Researcher: The target is a bacterial AbiV family abortive infection protein, and the site mixes aromatic and aliphatic side chains with charged ones. How does a binder cover the greasy parts without stranding a charge? We start from a helical minibinder of 85 residues.

Target: MNKSHFRHAINACLDNSESLLADAQMLEFSEPPATAFALAIIAQEESAKAFLLKLVDKDIIPWNELIWRAARDHKCKQLLVMVMDFLNPDWDEFMARDNEWYADRVDGLLPRPVADALNIFRHEKIGRWESHNSPWDDPPVYDPKAKKVARGFIDRWKQDQLYIAVGKDGAVAPRRTVTQAQFETEMERASRLSSVVKEMLEEECTERFDYKLVMEAFQMLFNSINSSIKENP

Starting binder: MSEEELKETFQLLDDLIAKFQNLVDNADKIEDIELAKKRAANAFLSTQFEAGKPIFAAGENIDEYYDYVKEAFDVLKEFDRKIKQ

A model of the two together, with the target as the first chain:
Amino acid sequence: MNKSHFRHAINACLDNSESLLADAQMLEFSEPPATAFALAIIAQEESAKAFLLKLVDKDIIPWNELIWRAARDHKCKQLLVMVMDFLNPDWDEFMARDNEWYADRVDGLLPRPVADALNIFRHEKIGRWESHNSPWDDPPVYDPKAKKVARGFIDRWKQDQLYIAVGKDGAVAPRRTVTQAQFETEMERASRLSSVVKEMLEEECTERFDYKLVMEAFQMLFNSINSSIKENP
Amino acid sequence: MSEEELKETFQLLDDLIAKFQNLVDNADKIEDIELAKKRAANAFLSTQFEAGKPIFAAGENIDEYYDYVKEAFDVLKEFDRKIKQ
Repeated sequence: MNKSHFRHAINACLDNSESLLADAQMLEFSEPPATAFALAIIAQEESAKAFLLKLVDKDIIPWNELIWRAARDHKCKQLLVMVMDFLNPDWDEFMARDNEWYADRVDGLLPRPVADALNIFRHEKIGRWESHNSPWDDPPVYDPKAKKVARGFIDRWKQDQLYIAVGKDGAVAPRRTVTQAQFETEMERASRLSSVVKEMLEEECTERFDYKLVMEAFQMLFNSINSSIKENP
Repeated sequence: MSEEELKETFQLLDDLIAKFQNLVDNADKIEDIELAKKRAANAFLSTQFEAGKPIFAAGENIDEYYDYVKEAFDVLKEFDRKIKQ
């Protein structure tokens, strides 16, 4: 495995994220700021891809066909955004969380929304690509926020800003709009997610317990993904 | 958990509470509020994890751990209130 390729790819994704945010800023005064919002979401996805590649670079997860597919999957990247948002949260969102959210941790390690974003990413996305049946008769009850992202809430909202959906009857489908405040929220989130990866590149995060917690969760979840899956060059 | 491990674990939470109380006491003197917010959120999450890991592994003192975490967060709420005045 050539580590220099991953480090180059990580930096390219971060540079692209910054370029997309610069473009979004140029469009911020549109009414509504539809294209700017979509660019902010795409910038978040580029930072999430960089984050996933950094986990590969650190040997926390393997580089194989399944992880390569995850790096291209919009919903997988949007689930990773939830994990990165835990690592560098918005202050008002952080202060609005109640103590029950922090107390209701899976195995006492991660908050439930973050843990379930990871569980869905590993078991419901990647696990289904492995073509293995679920080991349980009924699906787990996942956190509503993680489930909403996994079902495409963010991805459809992004698409609604860029495309007109036409139904089978030829009618234009209703579109979810975006407000200036919603655009500003996602623009700011994109910047915070980029910072997560930059901290990982500078190794500042290697001694922080929240980063260690997330990296350990990835190691645990991907310890069972095995050698029958072809490694990418 | 040994008595020594338990003491060290709850000392982390006491130190966090003291750190946040210092933010409250000096809120009007903070030069870069946005940096202080980021550092406080990271400290809360990191210390909560570090102290929580041995508590949850042992399955003991969980209620007391949550009492300390709640106190730390309540001090942060006071900080938030002060910077929004």

Modeller: The structures and binding effects here all come from computation, not measurement. The binder meets the site with its second and third helices. Every residue we discuss numbered above 85 is the target's, and the rest are the binder's. Each candidate is compared with the baseline, the best design so far.

Researcher: Ala41, on the second helix, rests against the target's Phe94. What does A41I do?

Modeller: Predicted binding is unchanged. Isoleucine also reaches Pro89 and Trp91, but the binder's Phe44 loses Tyr102, so the gain may be offset. Alanine stays.

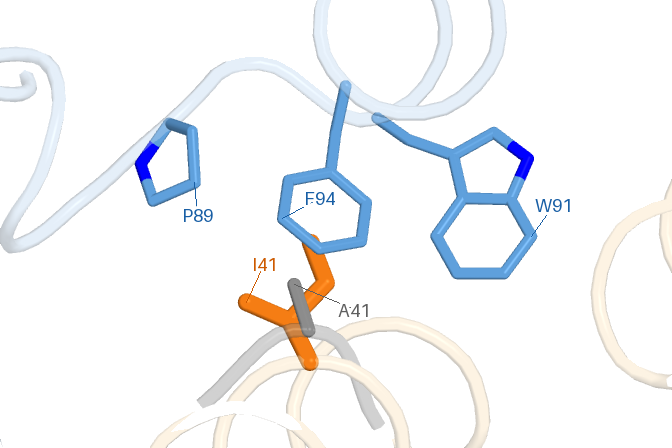
A41I beside Pro89, Trp91 and Phe94, with the old side chain gray, the new one orange and target residues blue. Throughout, dashed lines are the polar contacts of just the one model drawn; the discussion ignores those that don't recur across predictions.

Researcher: Phe49 lies against Leu109, Phe209 and Leu213. What about F49V?

Modeller: Predicted affinity holds steady, and the baseline stands. Valine touches the same partners, suggesting that this hydrophobic patch does not require a ring.

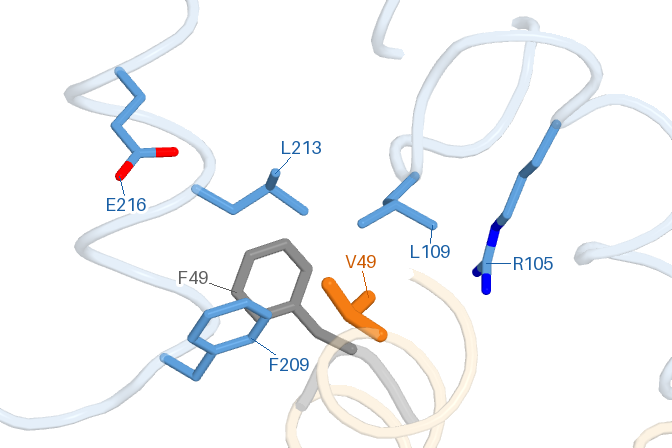
F49V with Leu109, Phe209 and Leu213.

Researcher: Leu45 contacts the rings of Phe86 and Phe94. And L45K?

Modeller: Predicted binding is improved, making this the baseline. Lysine lies along Phe86 and Trp101, hydrogen-bonds to the Phe86 backbone and forms a salt bridge with Asp210. Its carbon chain probably suits the rings while its amine satisfies polar groups, despite the positive Arg208 nearby.

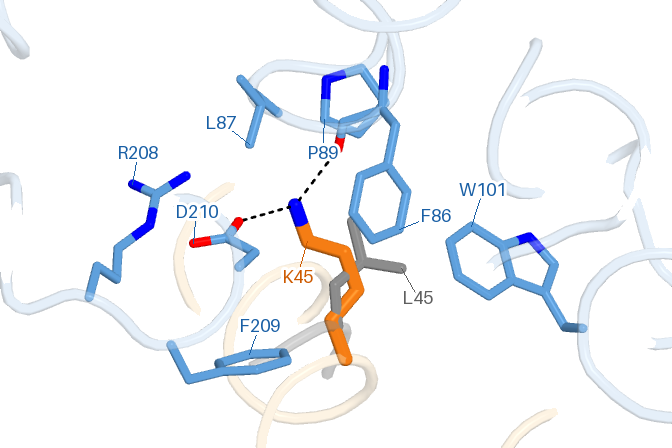
L45K among Phe86, Trp101, Arg208 and Asp210.

Researcher: Gln48 touches Arg105 and hydrogen-bonds to it. How does Q48M fare?

Modeller: It leaves predicted binding unchanged and is not kept. Methionine settles against Trp101 instead, perhaps an even trade of polar for nonpolar contact.

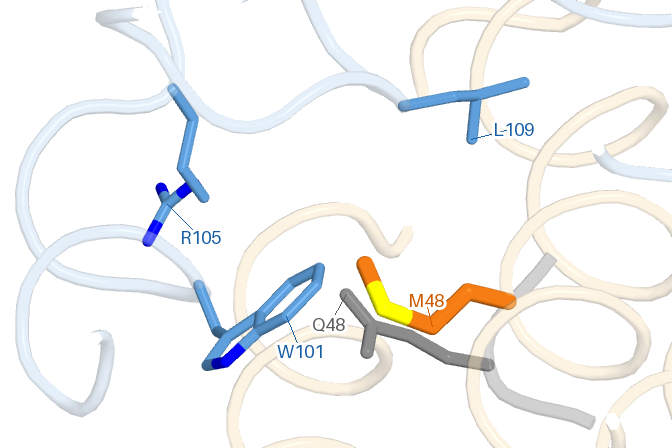
Q48M near Trp101 and Arg105.

Researcher: Phe44 contacts Phe94 and Trp101. On the third helix, Asp80 hydrogen-bonds to Trp91 and touches Met95, close to the like-charged Asp92. What if F44T and D80L come together?

Modeller: Predicted affinity decreases sharply, and the pair is dropped. No reliable binding arrangement emerges. Losing the ring, the hydrogen bond or both could be responsible.

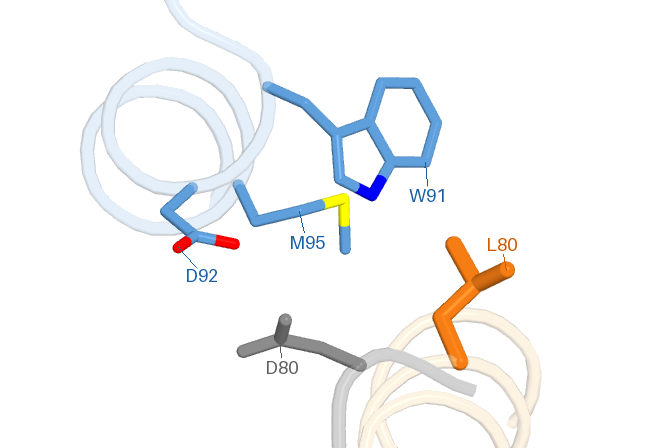
D80L with Trp91, Asp92 and Met95.

Researcher: Back at Ala41, against Phe94, what comes of A41L?

Modeller: Predicted binding is unchanged, so alanine remains. Leucine adds Trp91, but the binder's Ala40 loses that ring, and Phe44 and Lys45 lose Trp101. Contact seems merely redistributed.

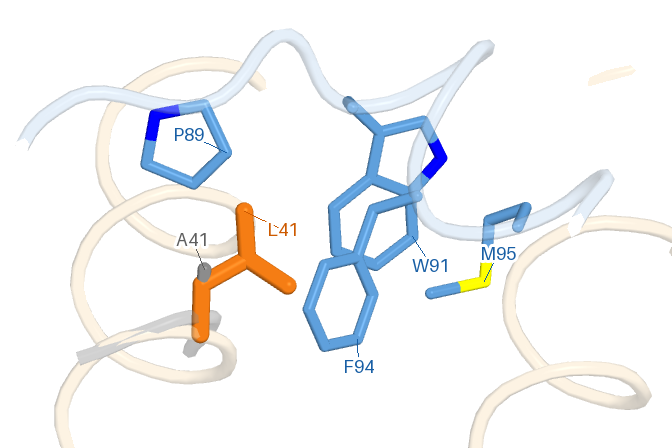
A41L beside Trp91 and Phe94.

Researcher: Lys37 leans on Trp91, while Phe73 sits among Phe94, Met95, Asp98, Trp101 and Tyr102. What about K37L with F73W?

Modeller: Predicted binding is greatly reduced, and neither is kept. Leu37 still meets Trp91, whereas Trp73 picks up Asn99 and loses Trp101 and Tyr102. The larger ring may fit poorly, though the substitutions are not separated.

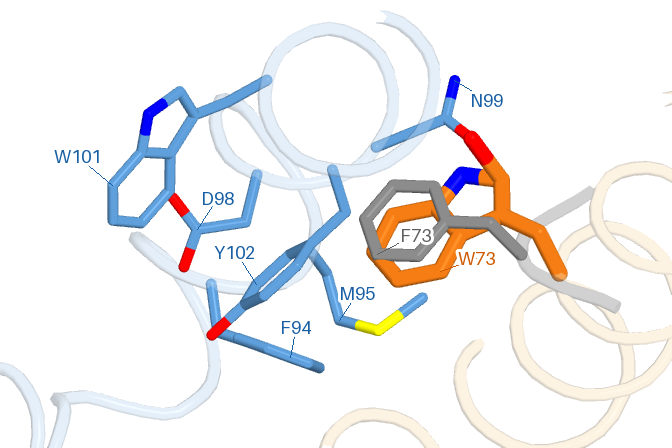
F73W among Phe94, Met95, Asn99, Trp101 and Tyr102.

Researcher: Lys70 touches Tyr102. What does K70L bring?

Modeller: No change in predicted affinity, or in the baseline. Leucine only grazes Asn99, and the binder's Phe44 takes up Tyr102, which may compensate.

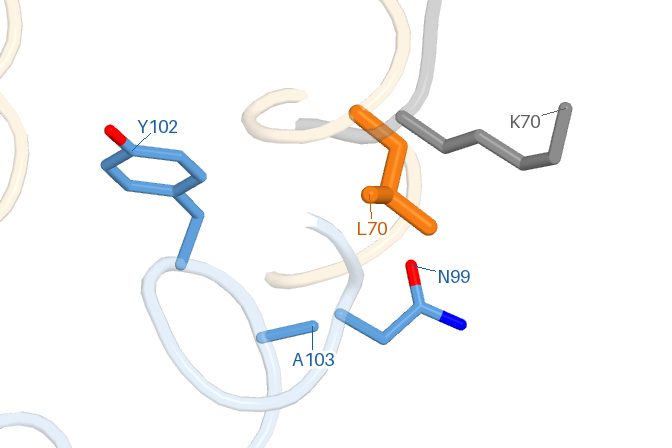
K70L near Asn99 and Tyr102.

Researcher: Lys84, near the binder's end, forms a salt bridge with Asp92. And K84F?

Modeller: Predicted affinity decreases, so lysine stays. Phenylalanine finds no lasting partner on the target. A greasy ring is probably a poor neighbour for this carboxylate.

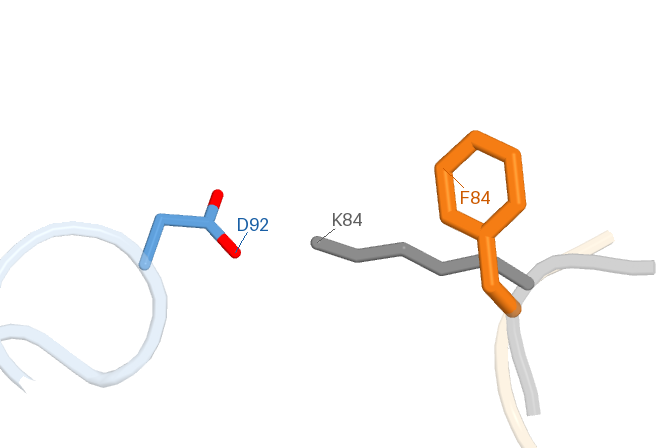
K84F with Asp92.

Researcher: Lys45 engages Phe86, Trp101 and Asp210. How does K45A compare?

Modeller: Predicted binding is reduced, and lysine is retained. Alanine merely brushes Phe209. It presumably lacks both the reach and the charge for this spot.

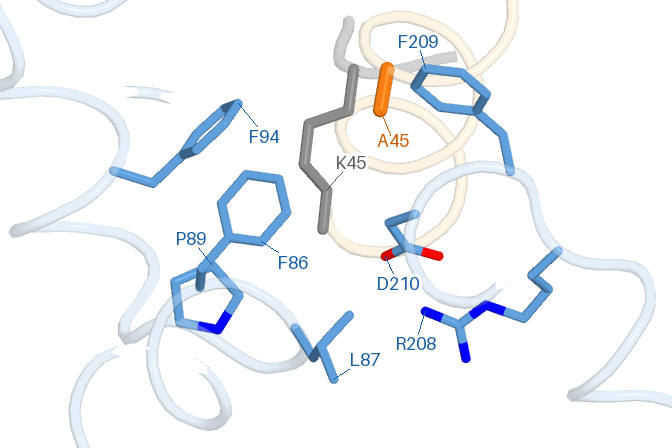
K45A among Phe86, Phe209 and Asp210.

Researcher: Phe44 lies on Phe94 and Trp101, and Tyr66 on Tyr102. What happens with F44G plus Y66K?

Modeller: There is a large decrease in predicted affinity, and both are discarded. The binder's placement becomes uncertain. Two aromatic side chains are gone and glycine can weaken a helix, so the cause is unresolved.

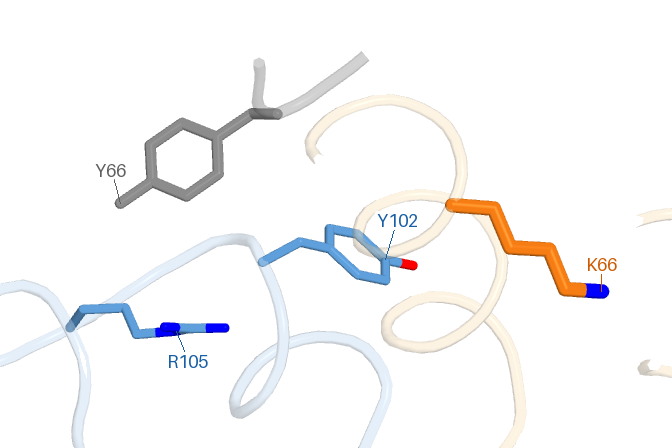
Y66K laid onto the earlier design's pose, with Tyr102 and Arg105.

Researcher: Ala41 touches Phe94, and Lys45 links the Phe86 backbone to Asp210. What about A41I with K45I?

Modeller: Together they reduce predicted binding, so the baseline holds. Ile41 reaches Pro89, Trp91 and Phe94. Ile45 touches Phe86 and Asp210 but offers no hydrogen bond or charge. That is the likelier cause, since A41I alone is neutral in the starting design.

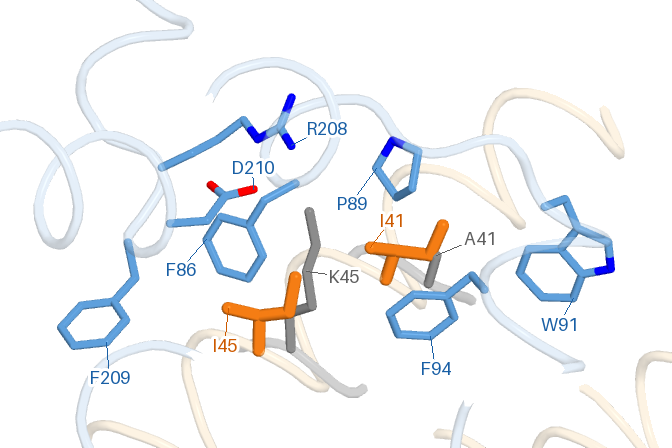
K45I and A41I with Phe86, Pro89, Trp91, Phe94 and Asp210.

Researcher: Ala41 sits on Phe94 and Ser46 on Phe209. How do A41M and S46K fare together?

Modeller: Predicted affinity increases, and both enter the baseline. Met41 spans Pro89, Trp91 and Phe94, while Lys46 keeps the Phe209 contact. Flexible chains may follow these rings well, but neither earns the credit alone. Ile41 reaches the same partners without benefit, so contacts do not fully explain it.

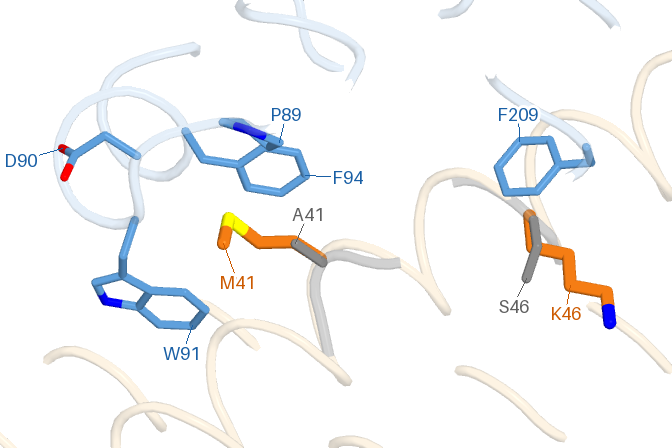
A41M and S46K with Pro89, Trp91, Phe94 and Phe209.

Researcher: Now Lys45 engages Phe86, Phe209 and Asp210, and Lys46 touches Phe209. What do K45I and K46S do?

Modeller: Predicted binding is reduced, so both lysines remain. Ser46 still meets Phe209, and Ile45 touches Phe86, Phe94 and Asp210 without the polar bonds. That fits a need for the amine at 45, though the serine may contribute.

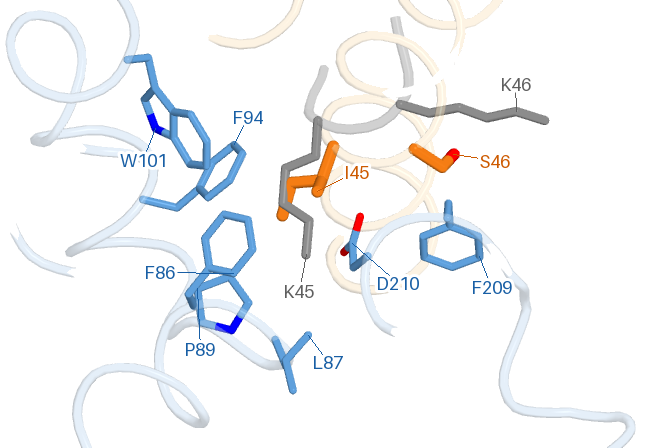
K45I and K46S with Phe86, Phe94, Phe209 and Asp210.

Researcher: Lys37 rests on Trp91. And K37R?

Modeller: Predicted binding is unchanged, and lysine stays. Arginine meets the same ring, as one might expect of another long, positive side chain.

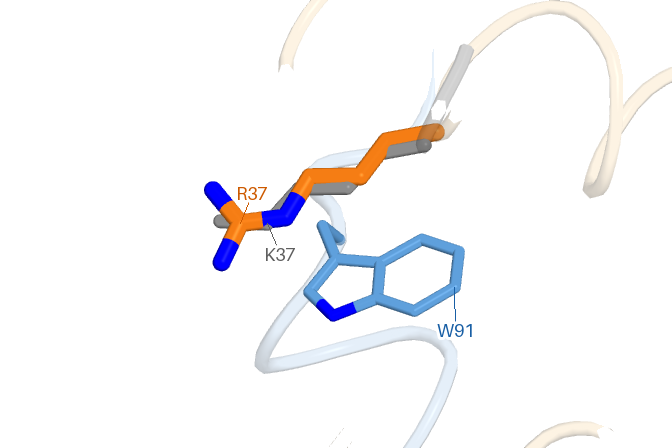
K37R beside Trp91.

Researcher: Asp80 hydrogen-bonds to Trp91 and touches Met95, with Asp92 close by. What about D80S?

Modeller: Predicted affinity stays level, so aspartate is kept. Serine preserves the hydrogen bond and both contacts. Relief from charge repulsion may be offset, because the binder's Lys84 loses its salt bridge with Asp92.

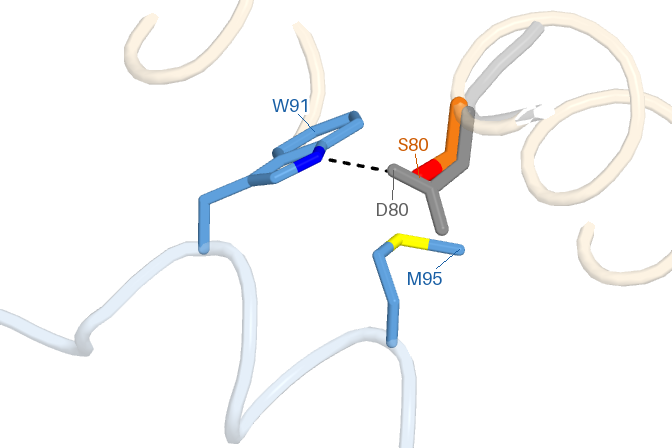
D80S with Trp91 and Met95.

Researcher: Met41 covers Pro89, Trp91 and Phe94, and Lys46 meets Phe209. What follows from M41T with K46S?

Modeller: A decrease in predicted affinity, so neither is adopted. Thr41 no longer reaches Trp91, and although Ser46 still touches Phe209, Lys45 loses it. Shorter chains probably cover the rings less well, but their shares are unknown.

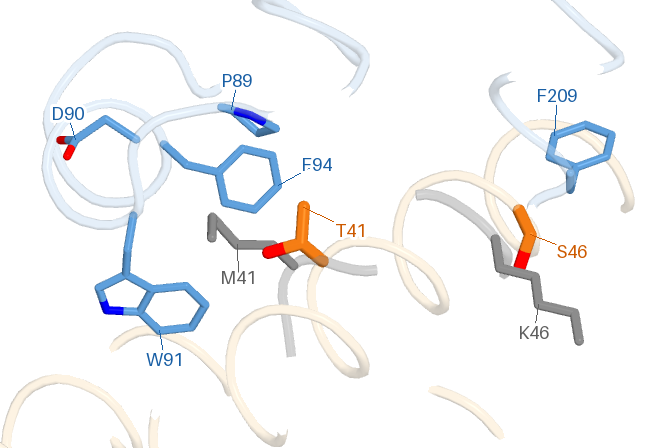
M41T and K46S with Pro89, Trp91, Phe94 and Phe209.

Researcher: Lys53, on the second helix, just grazes Leu109. What does K53I do?

Modeller: Predicted binding is unchanged, as is the baseline. Isoleucine makes equally faint contact, suggesting that this position is peripheral.

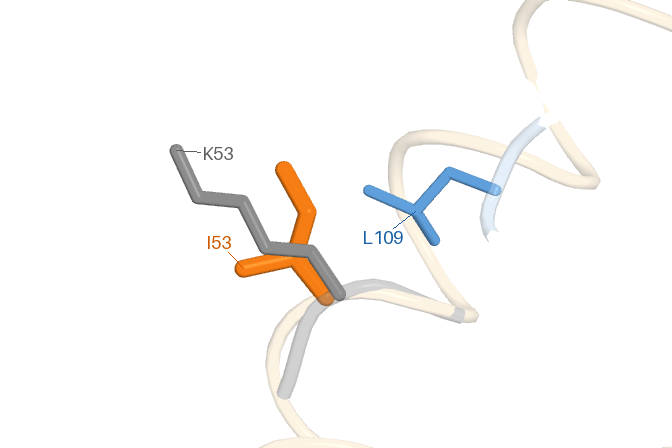
K53I near Leu109.

Researcher: Which design comes out best, and what does this target want?

Modeller: The best carries A41M, L45K and S46K. Its predicted binding is greatly improved over the start, and its interface is modelled with confidence.

Final binder: MSEEELKETFQLLDDLIAKFQNLVDNADKIEDIELAKKRAMNAFKKTQFEAGKPIFAAGENIDEYYDYVKEAFDVLKEFDRKIKQ

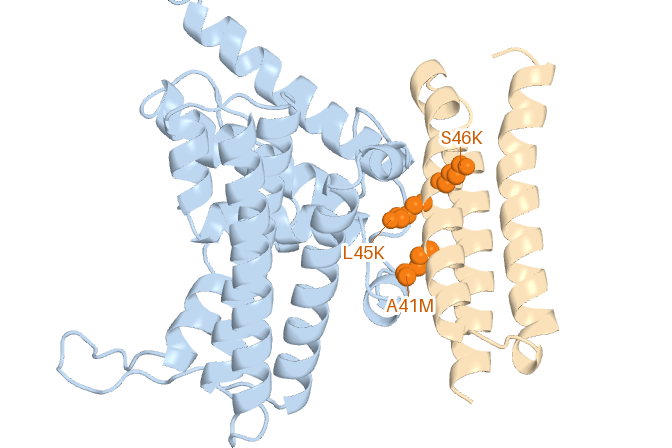
The whole final complex, target pale blue and binder pale orange, with side chains that differ from the start as orange spheres.

Modeller: The predictions favor broad nonpolar cover with well-placed polar groups. The clearest preference is lysine at binder position 45, reaching the target's Phe86 backbone and Asp210, where leucine, alanine and the isoleucine combinations all do worse. Met41 and Lys46 are favored as a pair, over the Pro89, Trp91 and Phe94 patch and Phe209 respectively.

They also favor keeping Phe44 and Phe73 against Phe94, and Tyr66 against Tyr102, although that evidence comes only from paired substitutions. Position 80 accepts aspartate or serine, each hydrogen-bonding to Trp91, and position 84 prefers lysine to phenylalanine beside Asp92. Position 49 can cover Leu109, Phe209 and Leu213 with either phenylalanine or valine, and 48, 53 and 70 tolerate the nonpolar replacements tried. What to avoid, on these predictions, is stripping aromatic cover from the centre or putting a purely greasy side chain where a lysine meets a target aspartate.